Mutating a minibinder against a winged helix-turn-helix protein

The target is a winged helix-turn-helix domain-containing protein from Parabacteroides pacaensis.

Target sequence: MDAINENQHSNSKGIRKLESGNYEIGTLLFKVKMLCLYDVNGKEIELNYQQAKLLKMLLEDDDHFISKETAINIFWEDDKDVTKKSDLYDRFNTCVARLRKALSKDKDIELLCKTKKGYQLIVNNNPTEKENE

Starting binder: SPPLFFRLDDEALIYLLEQDIKSGGKDAALKAAAEAVLKREGIDSTPAEIEELMRDVRKQARFLMQQ

In silico complex, binder last:
């Protein structure tokens, strides 16, 4: 098994930028330059190109956040003059939904909707489900 | 065991992609590049693992060209 560098360079729990520039996301590994995602066993989790680019942008942002306006400008800039904004939002939401499904291999990974703003990638690190204190 | 594509770092993978493109997709060239990379990294591998790596490199090259 490849040794993943345990020295953390990330400021976020469960998301770590490795010395290689790749990201550990919970139990998953994302190879940034290859735009490919692997589960804990090294099995590829298939992403289409837009899903992989979206994940890259989320990981490379310091807050692991992307606004819908940023996503539209990056993915659909050429369509802005000929496509309704609501249709562009639907495309973005569909891409997020598909990426969320791919990331579900790790149940602790969430793409949190920030209403009217965009989405934030987090990894939940709270294993306690007994909140009866 | 995880596939060699998973285990190799990005510099090795980029090199393999470049060698495949430079040779015009010739098997002998990619295989020689893969063997050289694996030897340099100290990774023991079987012929079947090398063939899988070659397929993964070519698949990923086509995926990245969609840019």
């Amino acid at each position: 098994m490849d040794a993943i560098n345990e020295n953390q360079h990330s400021n976020s729990k469960g998301i770590r930028k490795l010395e290689s520039g790749n990201y550990e996301i919970g139990t998953l590994l994302f190879k940034v330059k290859m735009l490919c995602l692997y589960d804990v066993n090294g099995k590829e989790i298939e992403l289409n190109y837009q899903q992989a680019k979206l994940l890259k942008m989320l990981l490379e942002d310091d807050d692991h956040f992307i606004s819908k306006e940023t996503a539209i400008n990056i993915f659909w800039e050429d369509d802005k003059d000929v496509t309704k904004k609501s249709d562009l939002y639907d495309r973005f939401n569909t891409c997020v939904a598909r990426l969320r499904k791919a990331l579900s291999k790790d149940k602790d990974i969430e793409l949190l909707c920030k209403t009217k703003k965009g989405y934030q990638l987090i990894v939940n690190n709270n294993p306690t489900e007994k909140e009866n204190e | 065991s995880p596939p060699l594509f998973f285990r190799l770092d990005d510099e090795a993978l980029i090199y393999l992609l470049e060698q495949d493109i430079k040779s015009g997709g010739k098997d002998a060239a990619l295989k020689a590049a893969a063997e050289a990379v694996l030897k340099r990294e100290g990774i023991d591998s079987t012929p079947a693992e090398i063939e899988e790596l070659m397929r993964d490199v070519r698949k990923q090259a086509r995926f990245l060209m969609q840019q």

All structures and binding outcomes here are computed predictions, and none has been measured.

The first mutant changes the starting binder, our template, by P2I and L64I. P2, in the N-terminal loop, grazes target N41, while L64 in helix 3 rests on target M34 and L35. The pair greatly weakens predicted binding, and no reliable complex emerges. Isoleucine's branch near the backbone may fit the helix poorly, but either mutation could be responsible.

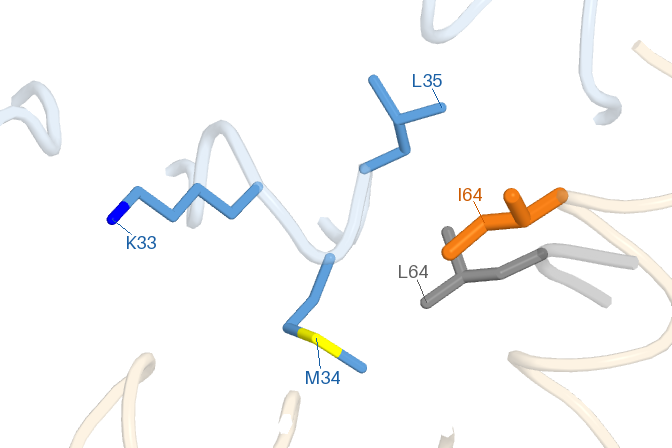
L64I beside target K33, M34 and L35, with the old side chain gray, the new one orange and target residues blue. These views use one predicted model apiece and draw its polar contacts as dashes; some don't hold up in repeat predictions, and the text doesn't count them.

D10N and L17M both fall in helix 1, where D10 hydrogen-bonds to target N22 and leans on K33, and L17 touches target M34. The binder ends up with about the same predicted binding, so the template stays. Both replacements keep those contacts, as conservative changes often do, although binder I14 loses target K33 and binder K59 loses its salt bridge to target E46.

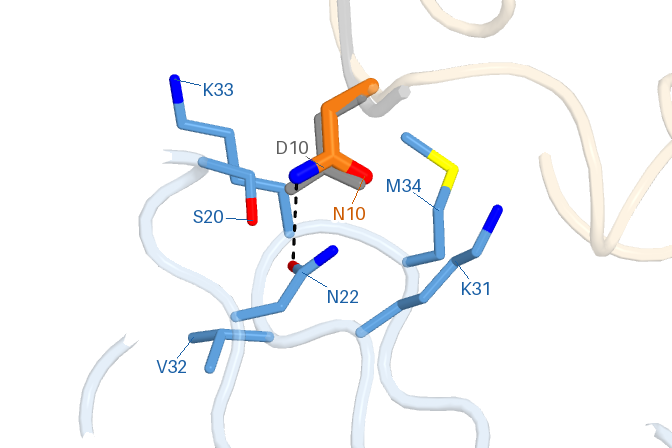
D10N near target N22, K31 and K33.

Next, L8W accompanies L64I. Loop residue L8 hydrogen-bonds through its backbone to target K31, and L64 covers target M34 and L35. The combination appears highly detrimental to modelled binding, leaving no dependable pose. Suspicion falls on L64I, shared with the first mutant, but tryptophan's bulk could also disturb the loop.

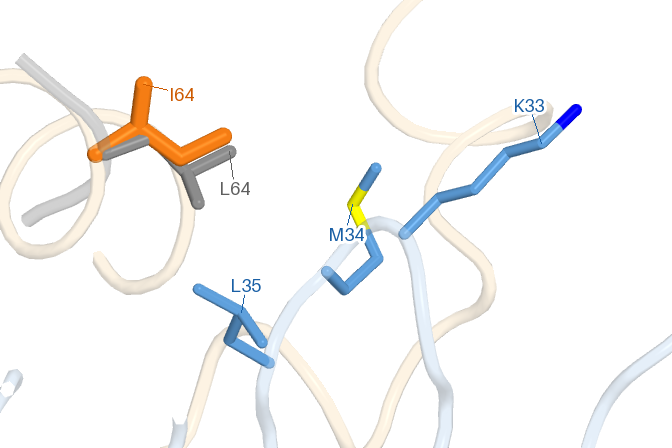
L64I laid onto the template's pose, beside target M34 and L35.

D10W and I14D replace helix 1 residues that lie against target K33, with D10 also bonding to target N22. This binder is a much weaker predicted hit than the template and cannot be placed with confidence. Trading a small polar group for a large ring, and a hydrophobic group for a charge, plausibly spoils this helix face.

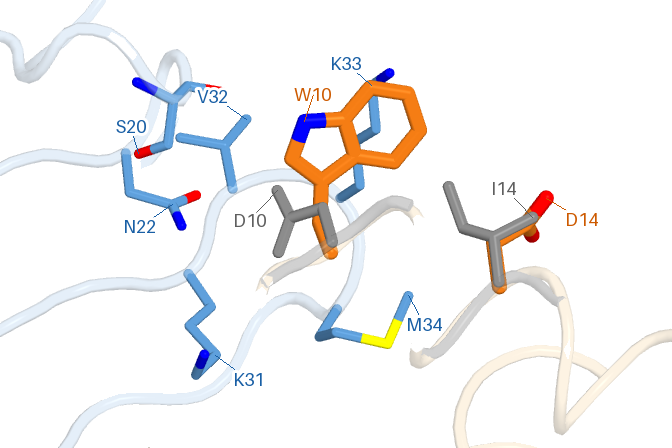
D10W and I14D superimposed on the template's pose, near target N22, K33 and M34.

F5L and R7L alter the loop, where F5 sits on target M34 and R7 just reaches target D2. Honestly, the prediction looks like a big step backward. With no trustworthy complex, I cannot tell whether the missing ring or the missing charge matters more.

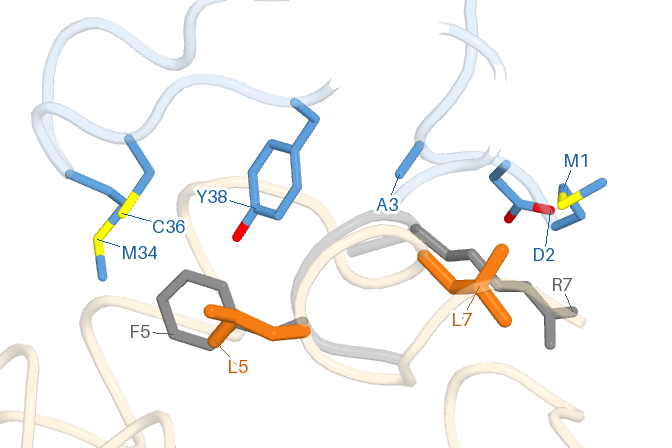
F5L and R7L with target D2, M34, C36 and Y38.

L8Q comes with Q60F. L8 makes its backbone bond to target K31, while Q60 in helix 3 lies against target M34 and hydrogen-bonds to its backbone. At a glance, the pair seems to hurt predicted binding badly, and the docking is uncertain. Phenylalanine may crowd M34, though its effect is not separated from that of L8Q.

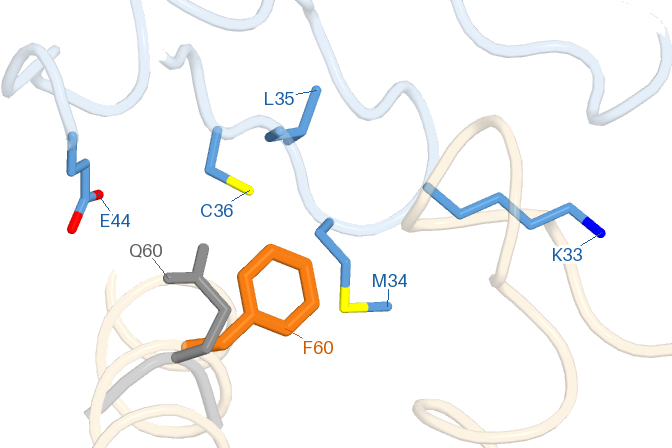
Q60F laid onto the template's pose, near target M34, L35 and C36.

L64W alone enlarges the side chain resting on target M34 and L35. This mutation weakens predicted binding, with no convincing arrangement of the chains. The likely reading is that a spot suited to leucine does not readily take an indole ring.

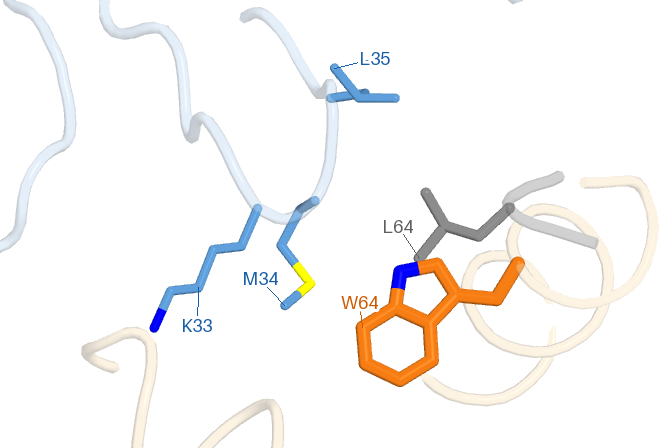
L64W beside target K33, M34 and L35.

F63Y adds a hydroxyl to a helix 3 ring that contacts target L35, L47, N48, Y49 and A52. The binder ends up binding worse in the model, without a settled pose. Perhaps the hydroxyl must shed water in this fairly hydrophobic patch and finds no partner in return.

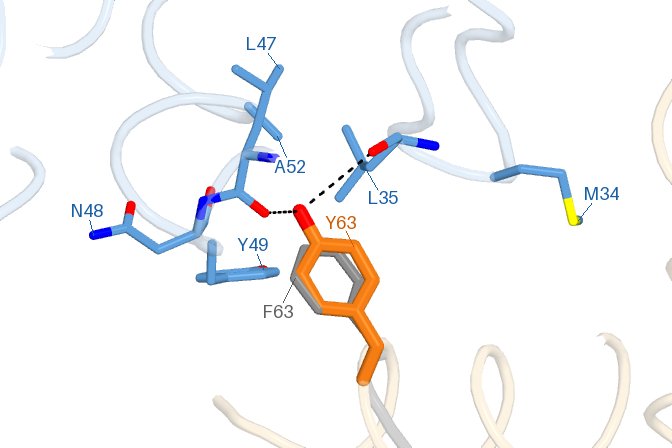
F63Y among target L35, L47, N48, Y49 and A52.

Q60V and F63L together replace the glutamine bonded to target M34 and the ring spanning the patch around target L35 and Y49. The pair appears inconsequential for predicted binding and is not kept. V60 still touches M34 without the hydrogen bond, and L63 retains target L35, N48 and Y49. Binder D10 and I14 stop packing against target K33, and L64 against M34. Smaller hydrophobic residues seem tolerable here, at least together.

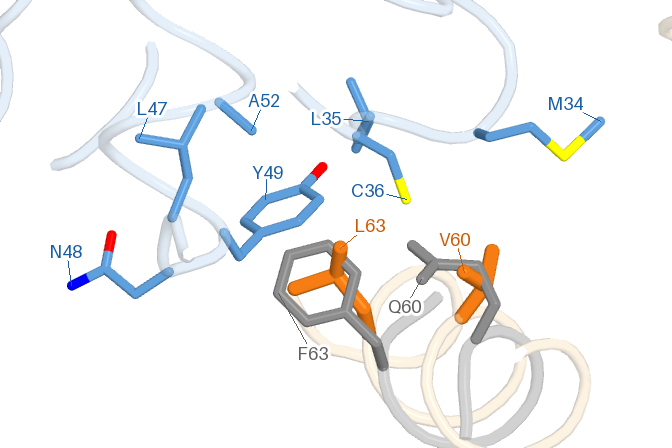
Q60V and F63L with target M34, L35, N48 and Y49.

F5M and F6K remove the loop's aromatic rings. F5 touches target M34, while F6 lies across target L29, Y38 and G42 and bonds through its backbone to K31. This is a far weaker predicted hit than the template, with no credible pose. I suspect lysine is a poor substitute on that largely nonpolar surface, although it is not tested alone.

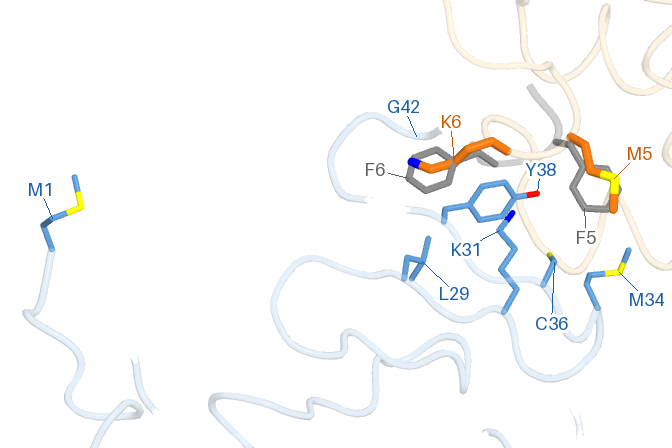
F5M and F6K near target L29, K31, M34 and Y38.

R7Q and K59R change the arginine that brushes target D2 and the helix 3 lysine that pairs with target E44 and E46. Frankly, this looks like a step backward in predicted binding. No secure pose is available to explain it. Arginine keeps the charge at 59, so its different shape or the charge lost at 7 may matter.

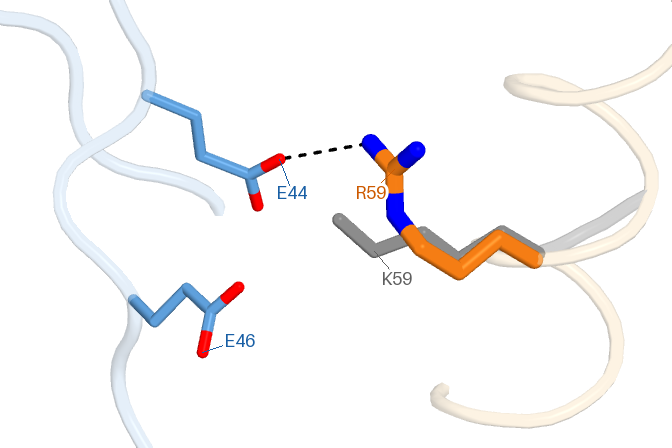
K59R facing target E44 and E46.

Q60L alone replaces the glutamine that lies on target M34 and bonds to its backbone. It seems to hurt computed binding severely, leaving the complex unresolved. The lost hydrogen bond is probably not the whole story, since valine is tolerated alongside F63L. Side-chain shape and neighbours may count too.

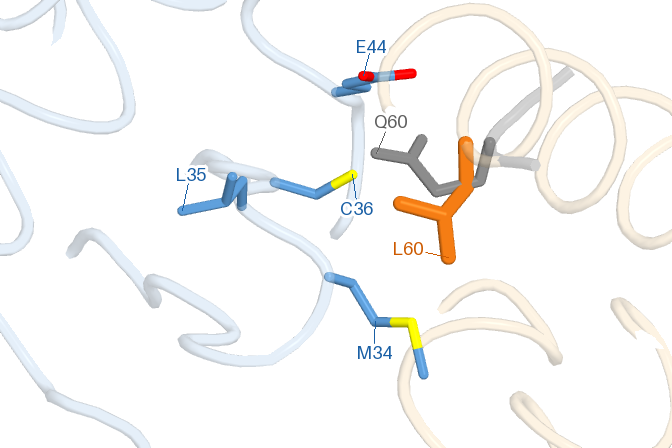
Q60L near target M34, L35, C36 and E44.

F6Y adds a hydroxyl to the loop ring lying on target L29, Y38 and G42. It greatly strengthens predicted binding, and this mutant becomes the template. Y6 keeps the same partners and the backbone bond to target K31, while binder D10 and I14 loosen from target K33 and D10 loses its bond to N22. These contacts do not explain the gain, though tyrosine may suit a partly exposed site.

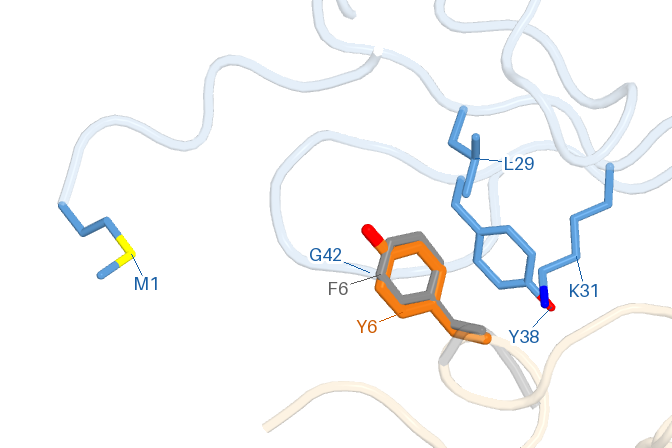
F6Y with target L29, K31, Y38 and G42.

On the Y6 template come D10G and K59S. D10 now only skims target S20, N22, K31 and K33, while K59 still pairs with target E44 and E46. The binder ends up with far worse predicted binding and no well-defined complex. Serine cannot form salt bridges and glycine tends to loosen helices, so both could contribute.

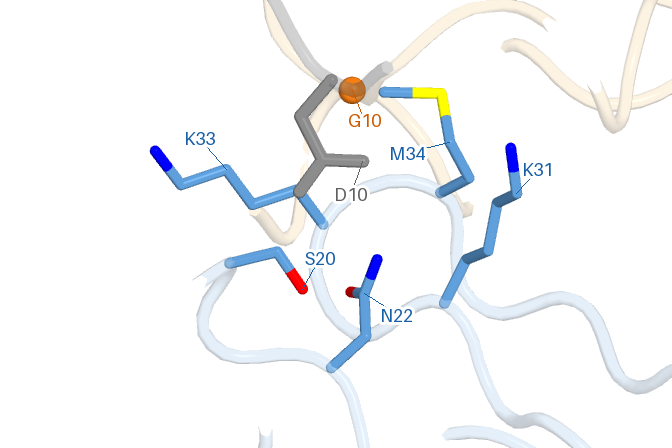
D10G overlaid on the template's pose, near target S20, N22, K31 and K33.

P3S and F5M return to the loop. P3 grazes target G42, and F5 rests on target M34, now with a backbone bond to K31. The pair appears beneficial to predicted binding, and both mutations enter the template. S3 makes a backbone-to-backbone hydrogen bond with G42, M5 keeps the K31 bond but leaves M34, and binder D10 regains target N22. Replacing proline frees a backbone NH, which may help, but neither mutation is isolated. The result also points toward F6K as the problem in the earlier F5M mutant.

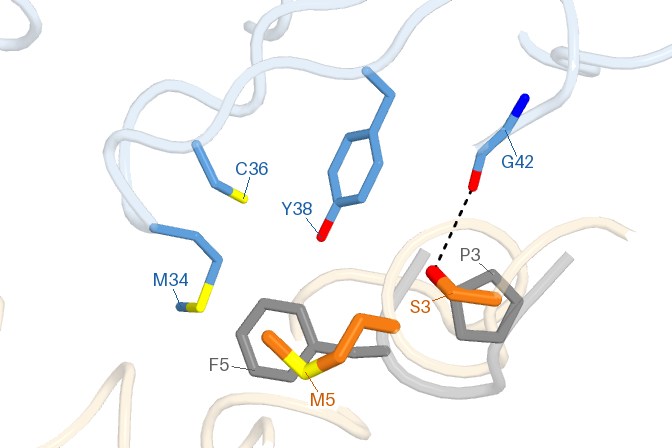
P3S and F5M with target M34, C36, Y38 and G42.

F63S puts a small polar residue in place of the ring covering target L35, L47, N48, Y49 and A52. The binder is a much weaker computed hit than the template. S63 scarcely reaches Y49, and binder L64 and Q66 lose target M34 and Y49, respectively. Binder Q60 settles onto target M34 and C36, while binder D56 approaches the like-charged target E44. Uncovering the hydrophobic patch is the likely cost.

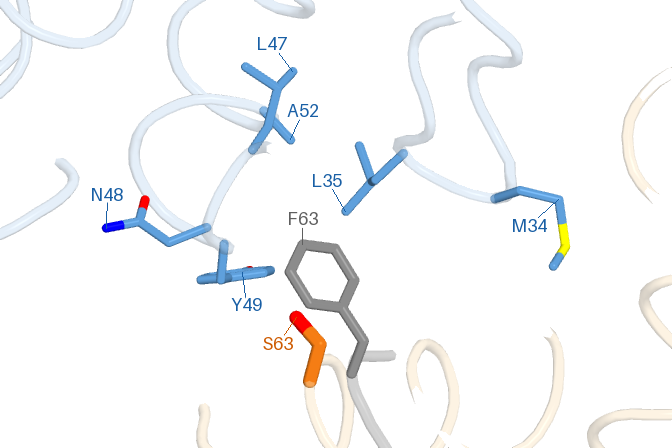
F63S beside target L35, N48, Y49 and A52.

Y6F and L17D change the tyrosine on target L29, Y38 and G42 and the leucine on target M34. In the prediction, this looks like a long step backward, with no reliable placement. It undoes the favorable F6Y and probably adds a penalty for setting a carboxylate against methionine.

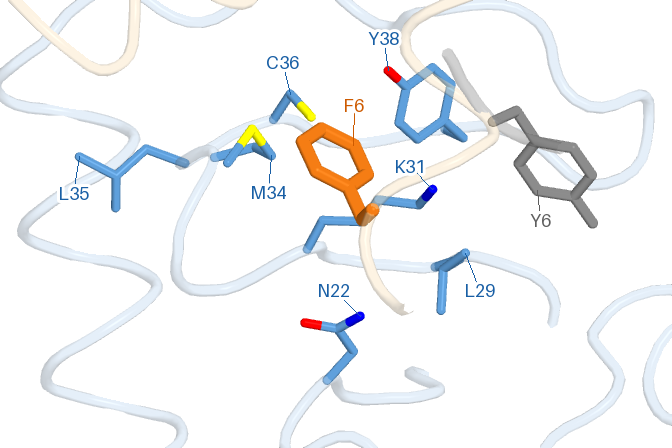
Y6F laid onto the template's pose, near target L29, K31 and Y38.

L17V and F63V shrink the leucine on target M34 and the ring on the patch around target L35 and Y49. The pair seems to help predicted binding and is kept. V17 still meets M34, whereas V63 retains only Y49. Binder Q60 gains packing against M34 and a hydrogen bond to the L35 backbone, although binder D56 nears target E44. Smaller nonpolar side chains may let the helices seat better, but the credit belongs to the pair.

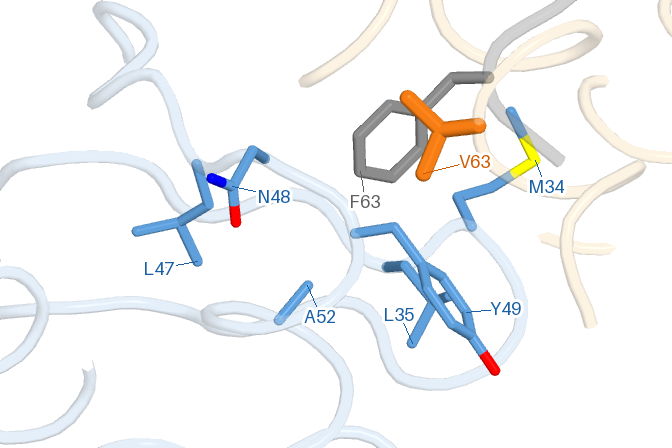
F63V with target L35, L47, N48 and Y49.

That mutant is the best design overall, carrying P3S, F5M, F6Y, L17V and F63V. Its modelled interface is confident, and it is predicted to bind far better than the start.

Final binder: SPSLMYRLDDEALIYLVEQDIKSGGKDAALKAAAEAVLKREGIDSTPAEIEELMRDVRKQARVLMQQ

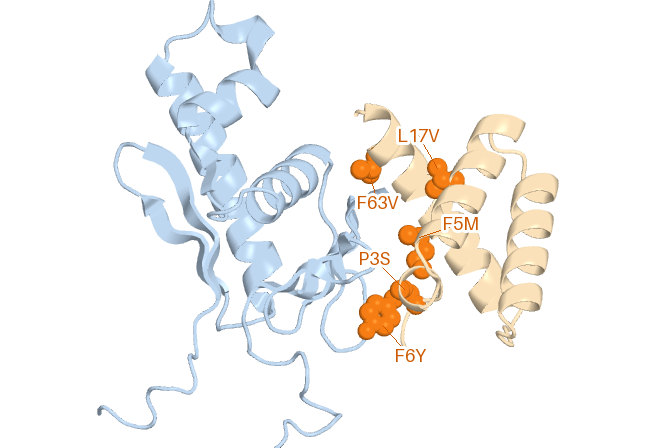
The final complex, with the target pale blue, the binder pale orange and the side chains that differ from the start as orange spheres.

The predictions favor a binder loop whose backbone hydrogen-bonds to target K31, G42 and K43, with tyrosine at position 6 over target L29 and Y38, and S3 paired with M5. They favor aliphatic residues at binder positions 13, 14 and 17 around target M34. In helix 3, they support lysine at 59 facing target E44 and E46, glutamine at 60 reaching the backbone of target M34 and L35, a nonpolar residue at 63 against target Y49, and leucine at 64. Single mutations argue against serine or tyrosine at 63, leucine at 60 and tryptophan at 64. Less certainly, paired mutations argue against isoleucine at 64 and charged residues at 6, 14 or 17.